# Designing a minibinder for a NifU-family protein

The binder covers a largely helical surface where the target's N-terminal segment meets a later stretch of its chain, and where glutamates lie alongside isoleucine and valine side chains. The target is a NifU-family iron–sulfur assembly protein of the SUF system, from the Terrabacteria group.

Target sequence: MDSNIKREIILENYQNPQNKGLLNDDSYMKVNMNNESCIDEVNLEVKIEGDIIKDIRFDGEACAICTSSASIMTTTLIGKTTKEAENILQNFLNMLDEKPYDENILEEAVVYDDIYKNPNRKKCALLSWWGIEKILNQIKETSK

Starting binder, 80 residues: GVKKVAEEALERMGGQTALWALPYYKVLARRLRRMAKEDPRISAEEVEKLLRELEEIIRSAKSPEEMAERLRKRIEEVEQ

Predicted structure:
């Protein structure tokens, strides 16, 4: 695949990030993520009604990889059920961990398919997805 | 214009498998919608019609060659 296309997708999501800007609404679940390997910080706010992810918002100080990954994560997961989001999340984690994955459900997120070759950038790509993982785990714990 | 932006996107998609066409289409869609928002001479309704038709071509084409030809023909019809 053309690496120039991957860079254009990443650049679009960095320069024009989707769903950036916190609403500070008490109905949203919230998490703060930061990474000791880089100076990135991502704050997530997630609104879930029933089992549907209605909205995801993010903000923070982050590099191009972290910002673009958060933008892509929001557009991939908004509208999904929590169960569908868990499946998509696991496939994204598998991709970056060099395990088998379904590229079709990842859509734009496949642009990071070779980022595992750079461990520091890999962590940048994962930060927001680790944040949504925390939210999904909290939901599973309260439903037991 | 809209036509020129769409033609440049086609050149990039024309060298790609169908796997990459849809993710790149999303980039094109955001750019064209932004253009329509920023320039009142560009019809948002016509941009949305174009985008729906391009997406249909990408999802329904049976080969990369068919996809590229159908995309080229549709983009040639763009007046703006």
């Amino acid at each position: 695949m053309d690496s120039n296309i991957k860079r254009e997708i990443i650049l679009e999501n960095y320069q024009n990030p989707q769903n950036k800007g916190l609403l500070n609404d008490d109905s949203y679940m919230k998490v703060n993520m930061n990474n000791e390997s880089c100076i990135d910080e991502v704050n997530l706010e997630v609104k879930i009604e029933g089992d549907i992810i209605k909205d995801i918002r993010f903000d923070g100080e982050a590099c191009a990889i972290c910002t673009s990954s958060a933008s892509i994560m929001t557009t991939t997961l908004i509208g999904k059920t929590t169960k569908e989001a868990e499946n998509i999340l696991q496939n994204f984690l598998n991709m970056l961990d060099e395990k088998p994955y379904d590229e079709n459900i990842l859509e734009e997120a496949v642009v990071y398919d070779d980022i595992y070759k750079n461990p520091n950038r890999k962590k940048c790509a994962l930060l927001s997805w680790w944040g949504i993982e925390k939210i999904l785990n909290q939901i599973k714990e309260t439903s037991k | 214009g809209v036509k020129k932006v769409a033609e440049e996107a086609l050149e990039r998609m024309g060298g790609q498998t169908a796997l990459w066409a849809l993710p790149y289409y999303k980039v094109l869609a955001r750019r064209l919608r932004r253009m329509a928002k920023e320039d009142p001479r560009i019809s948002a309704e016509e941009v949305e019609k174009l985008l729906r038709e391009l997406e249909e071509i990408i999802r329904s084409a049976k080969s990369p060659e068919e996809m590229a030809e159908r995309l080229r023909k549709r983009i040639e019809e763009v007046e703006q």

The binder engages mainly through helix 2, with help from helix 1 and the connecting loop. All structures and binding outcomes here are computed, not measured. Each candidate is built on, and compared with, the best design so far, called the incumbent.

## Candidate 1: K26R

How is K26R predicted to compare with the starting design?

Result: It probably underperforms. Binder Lys26, in helix 2, forms a salt bridge with target Glu107 and rests against Glu108. Arginine preserves the charge, yet the candidate cannot be placed reliably, so contacts do not explain the loss. The starting design stays.

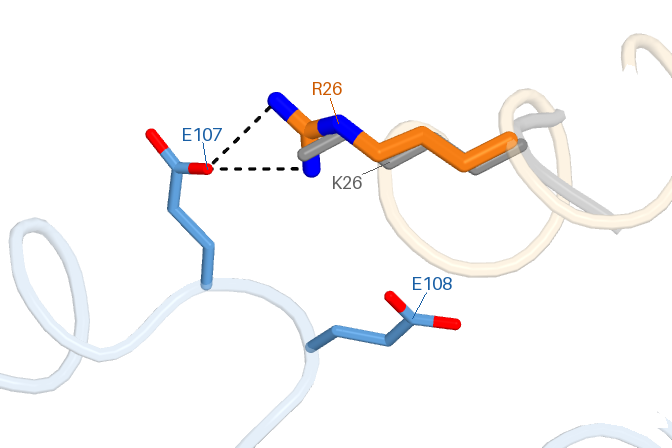
K26R beside target Glu107 and Glu108, with the old side chain gray, the new one orange and target residues blue. In every panel, a dashed line is a polar contact in that particular model; the text goes by what most predictions agree on, which may be fewer bonds.

## Candidate 2: W20I and R30S

Do W20I and R30S push predicted affinity up or down?

Result: Down. In helix 2, binder Trp20 touches target Met1 and Val110, while binder Arg30 reaches target Asn13, Gln18 and Glu108. Smaller side chains may fall short of these partners, although the new pose is uncertain. Neither substitution is kept.

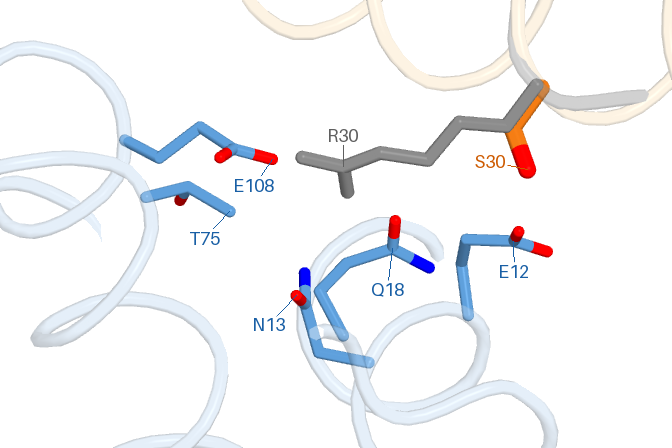
R30S, overlaid on the earlier pose, near target Asn13, Gln18 and Glu108.

## Candidate 3: Q16N, R31G and R34Y

In which direction do Q16N, R31G and R34Y move modelled binding?

Result: Downward. The binder's loop residue Gln16 lies against target Ile5, and Arg31 and Arg34 in helix 2 form salt bridges with target Glu8 and Glu12, respectively. No dependable pose emerges, but lost charge or glycine's tendency to loosen helices could be responsible. The incumbent stands.

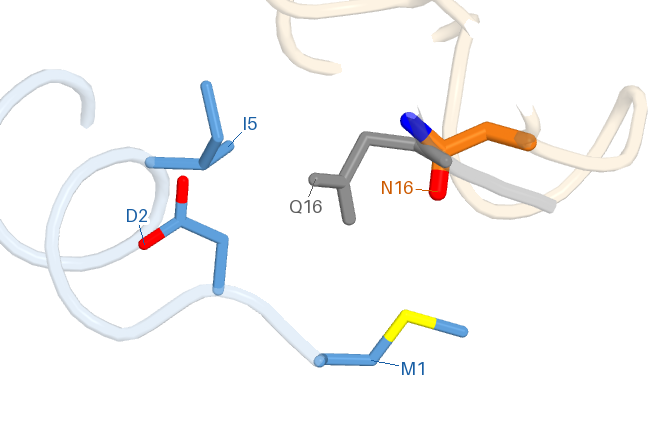
Q16N, overlaid on the earlier pose, near target Met1, Asp2 and Ile5.

## Candidate 4: G14K

Would G14K improve predicted binding?

Result: Probably not; it looks unchanged. Neither glycine nor lysine at this binder loop position makes steady contact, so the added charge apparently finds no partner. Gly14 stays.

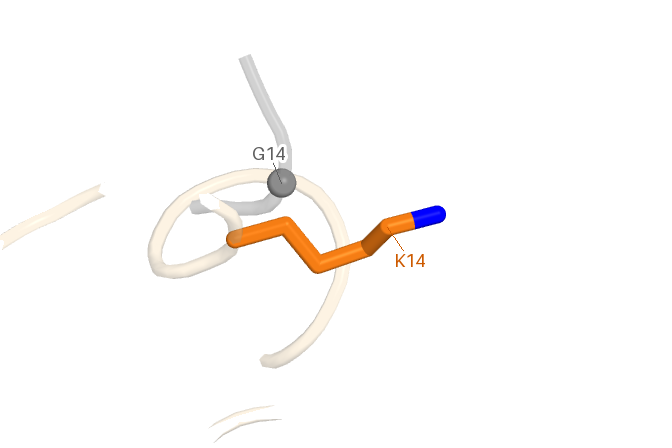
G14K, with no target residue near enough to draw.

## Candidate 5: R12Y and P23L

With R12Y and P23L, is the design expected to keep, gain or lose binding?

Result: Likely to gain binding. In helix 1, binder Tyr12 gives up arginine's salt bridge to target Glu8 but still lies against it, and now reaches Asn4. In helix 2, binder Leu23 meets target Glu107 and Glu108, as proline does. Binder Trp20 gains contact with target Ile5, while binder Tyr24 loses its hydrogen bond to target Glu8.

Broader packing or a more regular helix without proline may explain the gain. This candidate becomes the incumbent.

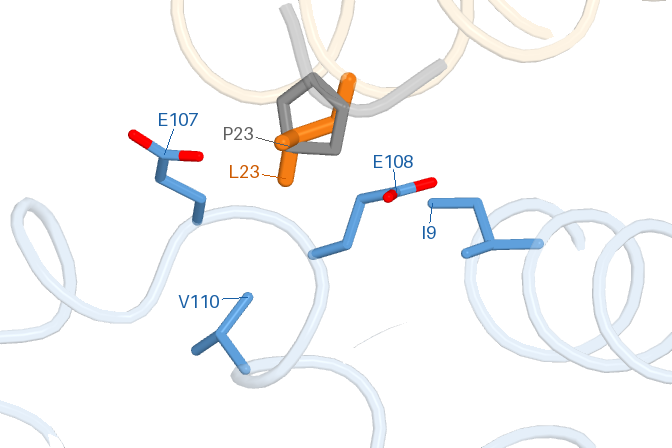
P23L among target Ile9, Glu107, Glu108 and Val110.

## Candidate 6: L23K and Y24F

How is the design with L23K and Y24F predicted to compare with the incumbent?

Result: It probably underperforms by a wide margin. Binder Leu23 sits against target Glu107 and Glu108, and its helix neighbour Tyr24 against target Ile5 and Glu8. Lysine brings charge to a packing position, and phenylalanine lacks tyrosine's hydroxyl. Without a trustworthy pose the cause stays open, and both are dropped.

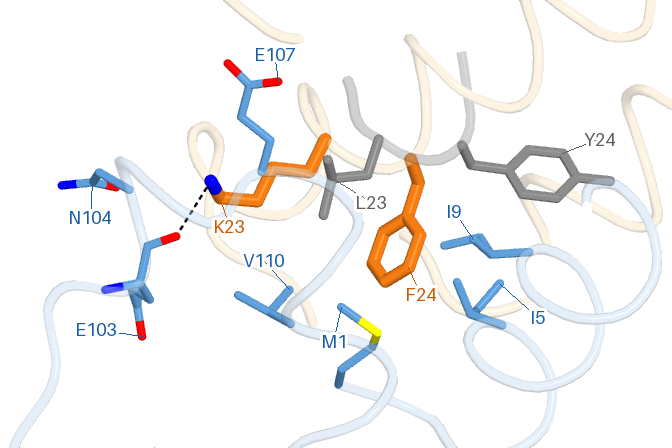
L23K and Y24F with target Ile5, Ile9, Glu107 and Val110.

## Candidate 7: L19M and K26R

Do L19M and K26R send predicted affinity up or down?

Result: Neither direction, it seems. In helix 2, binder Met19 touches target Glu103 just as leucine does. Binder Arg26 preserves lysine's salt bridge to target Glu107 and its contact with Glu108. The unchanged partners fit the outcome, and the incumbent remains.

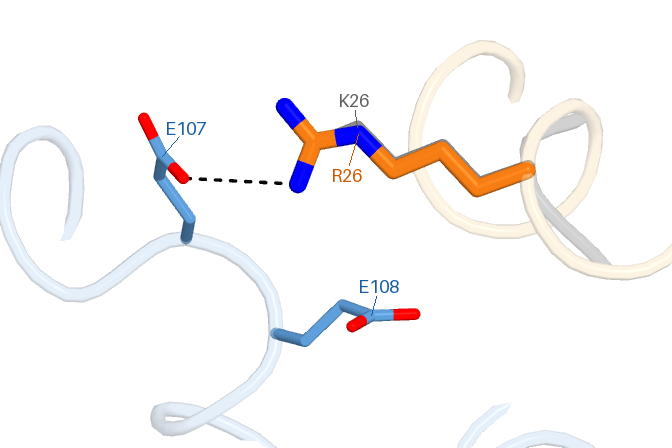
K26R next to target Glu107 and Glu108.

## Candidate 8: R30K

Which way does R30K push modelled binding?

Result: Downward. Binder Arg30 hydrogen-bonds to target Asn13, forms a salt bridge with Glu108 and leans on Glu12 and Gln18. Lysine retains only the Glu12 contact. Charge alone seems insufficient, probably because arginine's longer reach and branched tip let it join several partners. Arg30 stays.

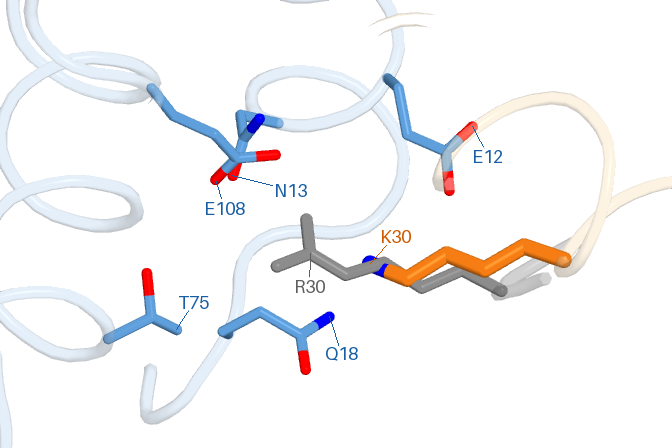
R30K among target Glu12, Asn13, Gln18 and Glu108.

## Candidate 9: L23E, Y24N and R34L

Would L23E, Y24N and R34L improve predicted binding?

Result: Probably not; it looks far worse. The pose is unresolved, but binder Glu23 could repel target Glu107 and Glu108. Binder Asn24 offers target Ile5 less surface than tyrosine, and binder Leu34 cannot reproduce arginine's salt bridge to target Glu12. None is kept.

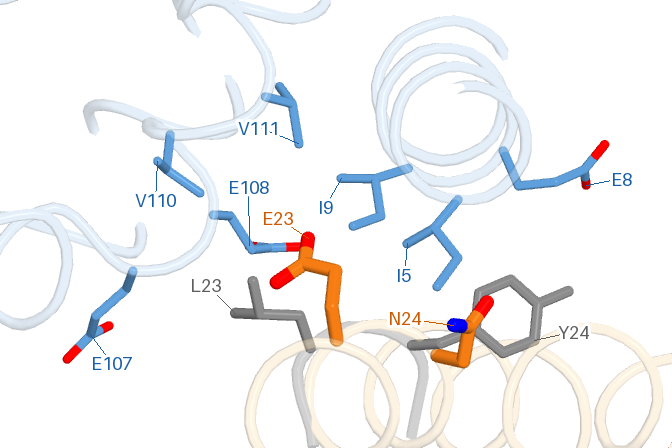
L23E and Y24N, overlaid on the earlier pose, near target Ile5, Glu8, Glu107 and Glu108.

## Candidate 10: A9G, Q16A and K26R

With A9G, Q16A and K26R, is the design expected to keep, gain or lose binding?

Result: Likely to gain binding. Binder position 9, in helix 1, has no steady contact before or after. Binder Gln16 hydrogen-bonds to target Asp2 and rests on Ile5, whereas alanine only grazes Met1 and Ile5. Binder Arg26 keeps lysine's partners. These contacts do not explain the gain, but all three substitutions pass into the new incumbent.

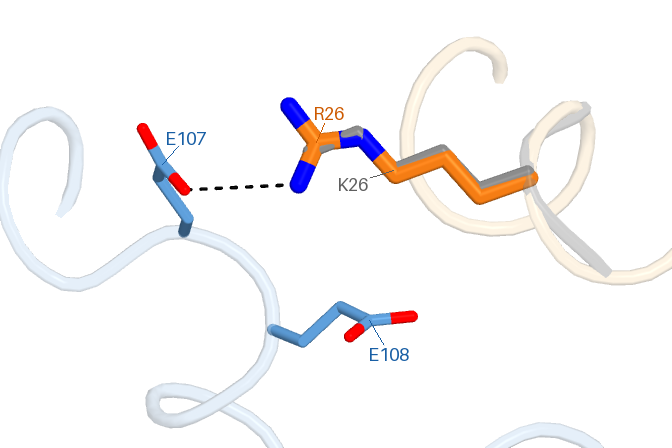
K26R alongside target Glu107 and Glu108.

## Candidate 11: V27T, R31K and R34L

How is the design with V27T, R31K and R34L predicted to fare against the incumbent?

Result: It probably falls far behind. Binder Val27, in helix 2, contacts target Ile9 and Glu12; the more polar threonine keeps only Glu12. Binder Lys31 preserves the salt bridge to target Glu8 and touches Glu12, but binder Leu34 loses the Glu12 bridge and scarcely reaches target Asn16. Binder Arg30 also loses its hydrogen bond to target Asn13. These losses plausibly add up, and the incumbent stays.

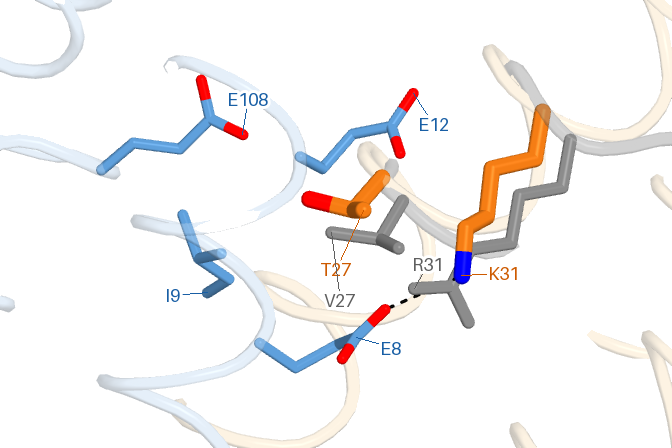
V27T and R31K near target Glu8, Ile9 and Glu12.

## Candidate 12: A16I, Y24I and R34A

Do A16I, Y24I and R34A push predicted affinity up or down?

Result: Down, sharply. The binder gains bulk in its loop while losing the ring that covers target Ile5 and Glu8 and the charge that pairs with target Glu12. Any of these could matter, and no convincing placement emerges. All are discarded.

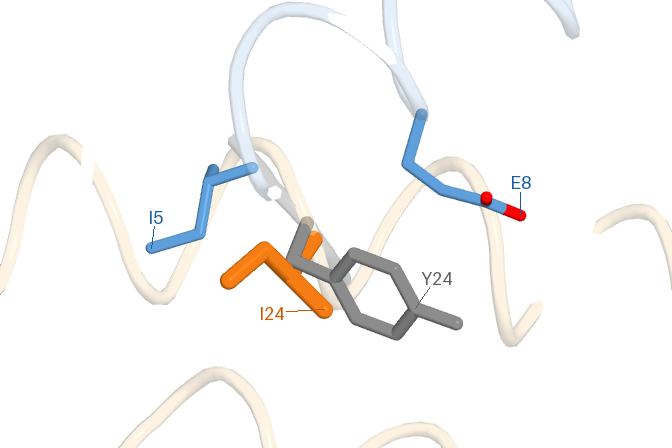
Y24I beside target Ile5 and Glu8.

## Candidate 13: R30K and R31E

In which direction do R30K and R31E move modelled binding?

Result: Steeply downward. R30K is already unfavorable alone, and binder Glu31 puts a negative charge where arginine pairs with target Glu8. Repulsion is a reasonable inference, though the bound arrangement is uncertain. The incumbent holds.

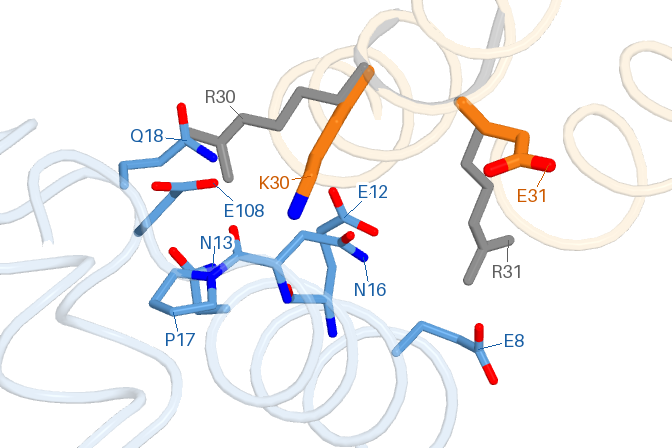
R30K and R31E, overlaid on the earlier pose, near target Glu8, Glu12, Asn13 and Glu108.

## Candidate 14: G15V, Y24M and V27H

Would G15V, Y24M and V27H improve predicted binding?

Result: Probably not; it looks much worse. In the binder's loop, Val15 loses glycine's faint contact with target Met1. Binder Met24 keeps target Ile5 but loses Glu8, which the bulkier binder His27 now touches along with Ile9 and Glu12. Binder Tyr12 trades target Glu8 for Asp2, and binder Trp20 trades target Asp2 for Met1. These shifts suggest a disturbed fit, and nothing is carried forward.

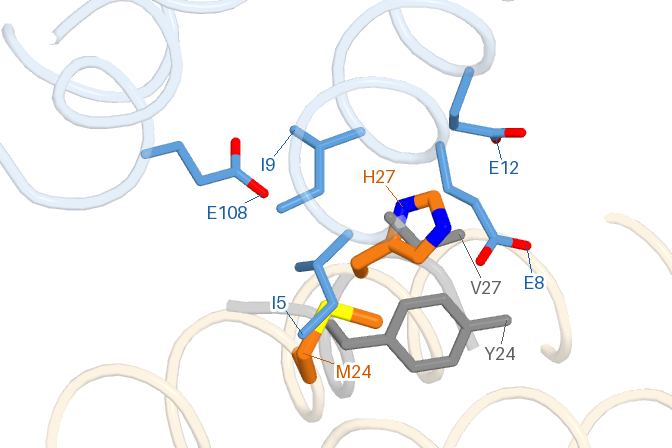
V27H and Y24M among target Ile5, Glu8, Ile9 and Glu12.

## Candidate 15: L19F

With L19F, is the design expected to keep, gain or lose binding?

Result: Likely to gain a great deal. Binder Phe19 retains leucine's contact with target Glu103 and extends to Val110. The larger ring probably covers more nonpolar surface, outweighing the contact that binder Trp20 loses with target Val111. As the only substitution, L19F earns the credit and joins the incumbent.

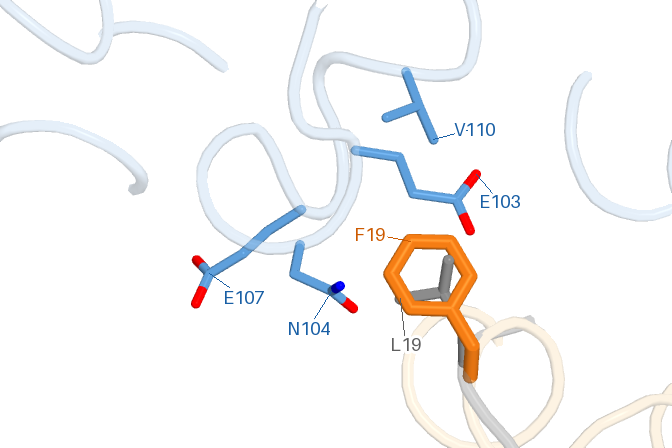
L19F near target Glu103, Asn104, Glu107 and Val110.

## Candidate 16: R26F and R34Y

How is the design with R26F and R34Y predicted to compare with the incumbent?

Result: It probably underperforms badly. Binder Arg26 and Arg34 form salt bridges with target Glu107 and Glu12, respectively. Uncharged rings cannot do this, which may explain the loss, although the candidate has no reliable pose. Both arginines stay.

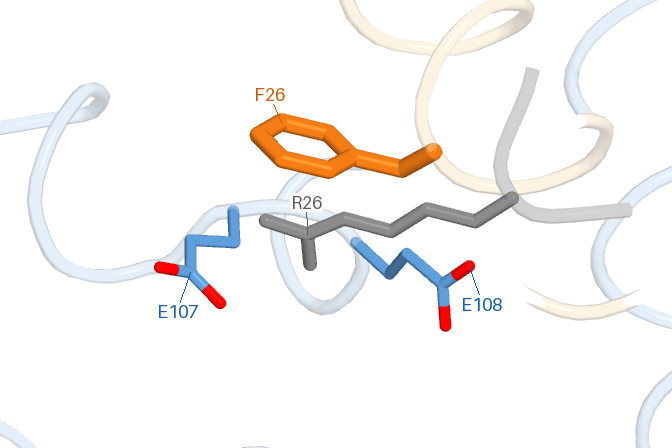
R26F beside target Glu107 and Glu108.

## Candidate 17: Y12R, A16K and R26K

Do Y12R, A16K and R26K send predicted affinity up or down?

Result: Far down. Binder Tyr12 covers target Asn4, Ile5 and Glu8 and hydrogen-bonds to the last; arginine meets only Glu8, forming a salt bridge. Binder Lys16 adds a salt bridge to target Asp2 and rests on Ile5, while binder Lys26 keeps the bridge to target Glu107. Extra charge pairs thus guarantee nothing, and the lost aromatic packing may matter more. The incumbent remains.

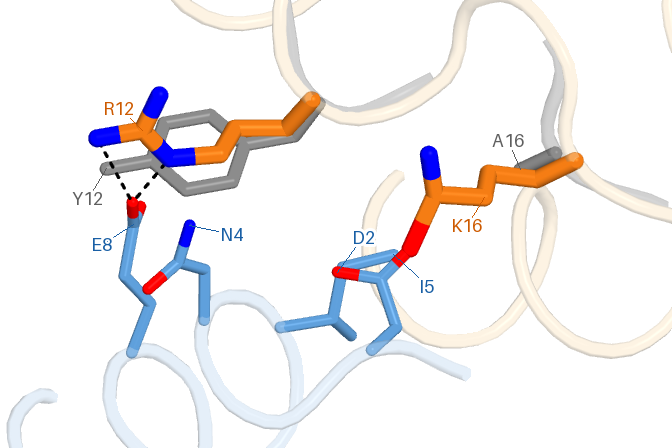
Y12R and A16K near target Asp2, Asn4, Ile5 and Glu8.

## Candidate 18: F19E, R26K and R31N

Which way do F19E, R26K and R31N push modelled binding?

Result: Strongly downward. Binder Glu19 loses contact with target Glu103 and Val110, perhaps repelled by the acidic surface. Binder Lys26 keeps only its salt bridge to target Glu107, and binder Asn31 forfeits those to target Glu8 and Glu12. Binder Tyr12 and Tyr24 also slip off target Ile5, and binder Arg30 off target Glu12. None of the substitutions is kept.

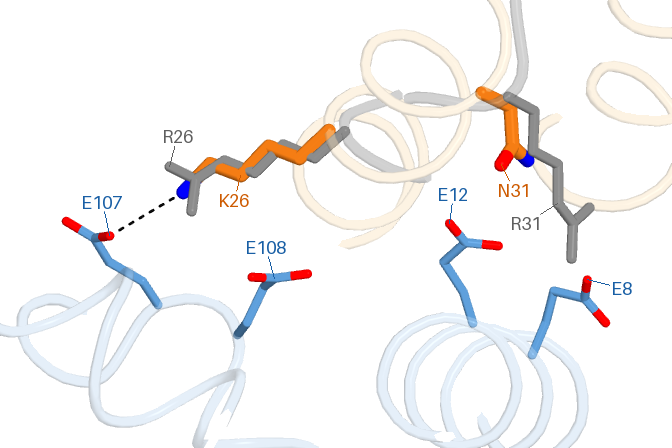
R26K and R31N with target Glu8, Glu12, Glu107 and Glu108.

## What this target wants from a binder

The best design overall is candidate 15, carrying A9G, R12Y, Q16A, L19F, P23L and K26R. It is predicted to bind far better than the start, and its interface is modelled with confidence.

Final sequence: GVKKVAEEGLEYMGGATAFWALLYYRVLARRLRRMAKEDPRISAEEVEKLLRELEEIIRSAKSPEEMAERLRKRIEEVEQ

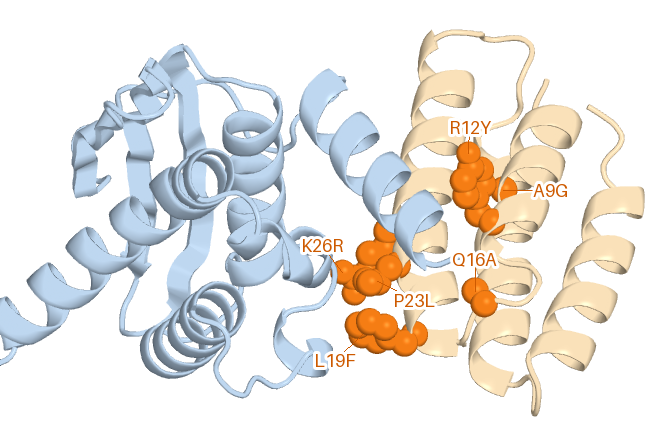
The final complex, with the target pale blue, the binder pale orange and side chains that differ from the start as orange spheres.

The predictions favor aromatic and nonpolar side chains over the target's hydrophobic residues. Binder Tyr12, Trp20 and Tyr24 gather around target Ile5, binder Val27 covers target Ile9, and binder Phe19 and Trp20 share target Val110. Binder Leu23 adds packing against target Glu107 and Glu108. Among these, Phe19 has the clearest individual support.

They also favor binder arginines facing the target's glutamates: Arg26 with Glu107, Arg30 with Glu108, Arg31 with Glu8 and Glu12, and Arg34 with Glu12. Arginine is specifically preferred to lysine at position 30, where it also hydrogen-bonds to target Asn13. At position 26 that preference is unsettled, since K26R alone fares worse in the starting design.

The predictions discourage acidic residues at binder positions 19, 23 and 31, replacing Tyr24 or Val27, and stripping positive charge from helix 2. These cautions come from combined substitutions, so they do not establish the cost at any single position.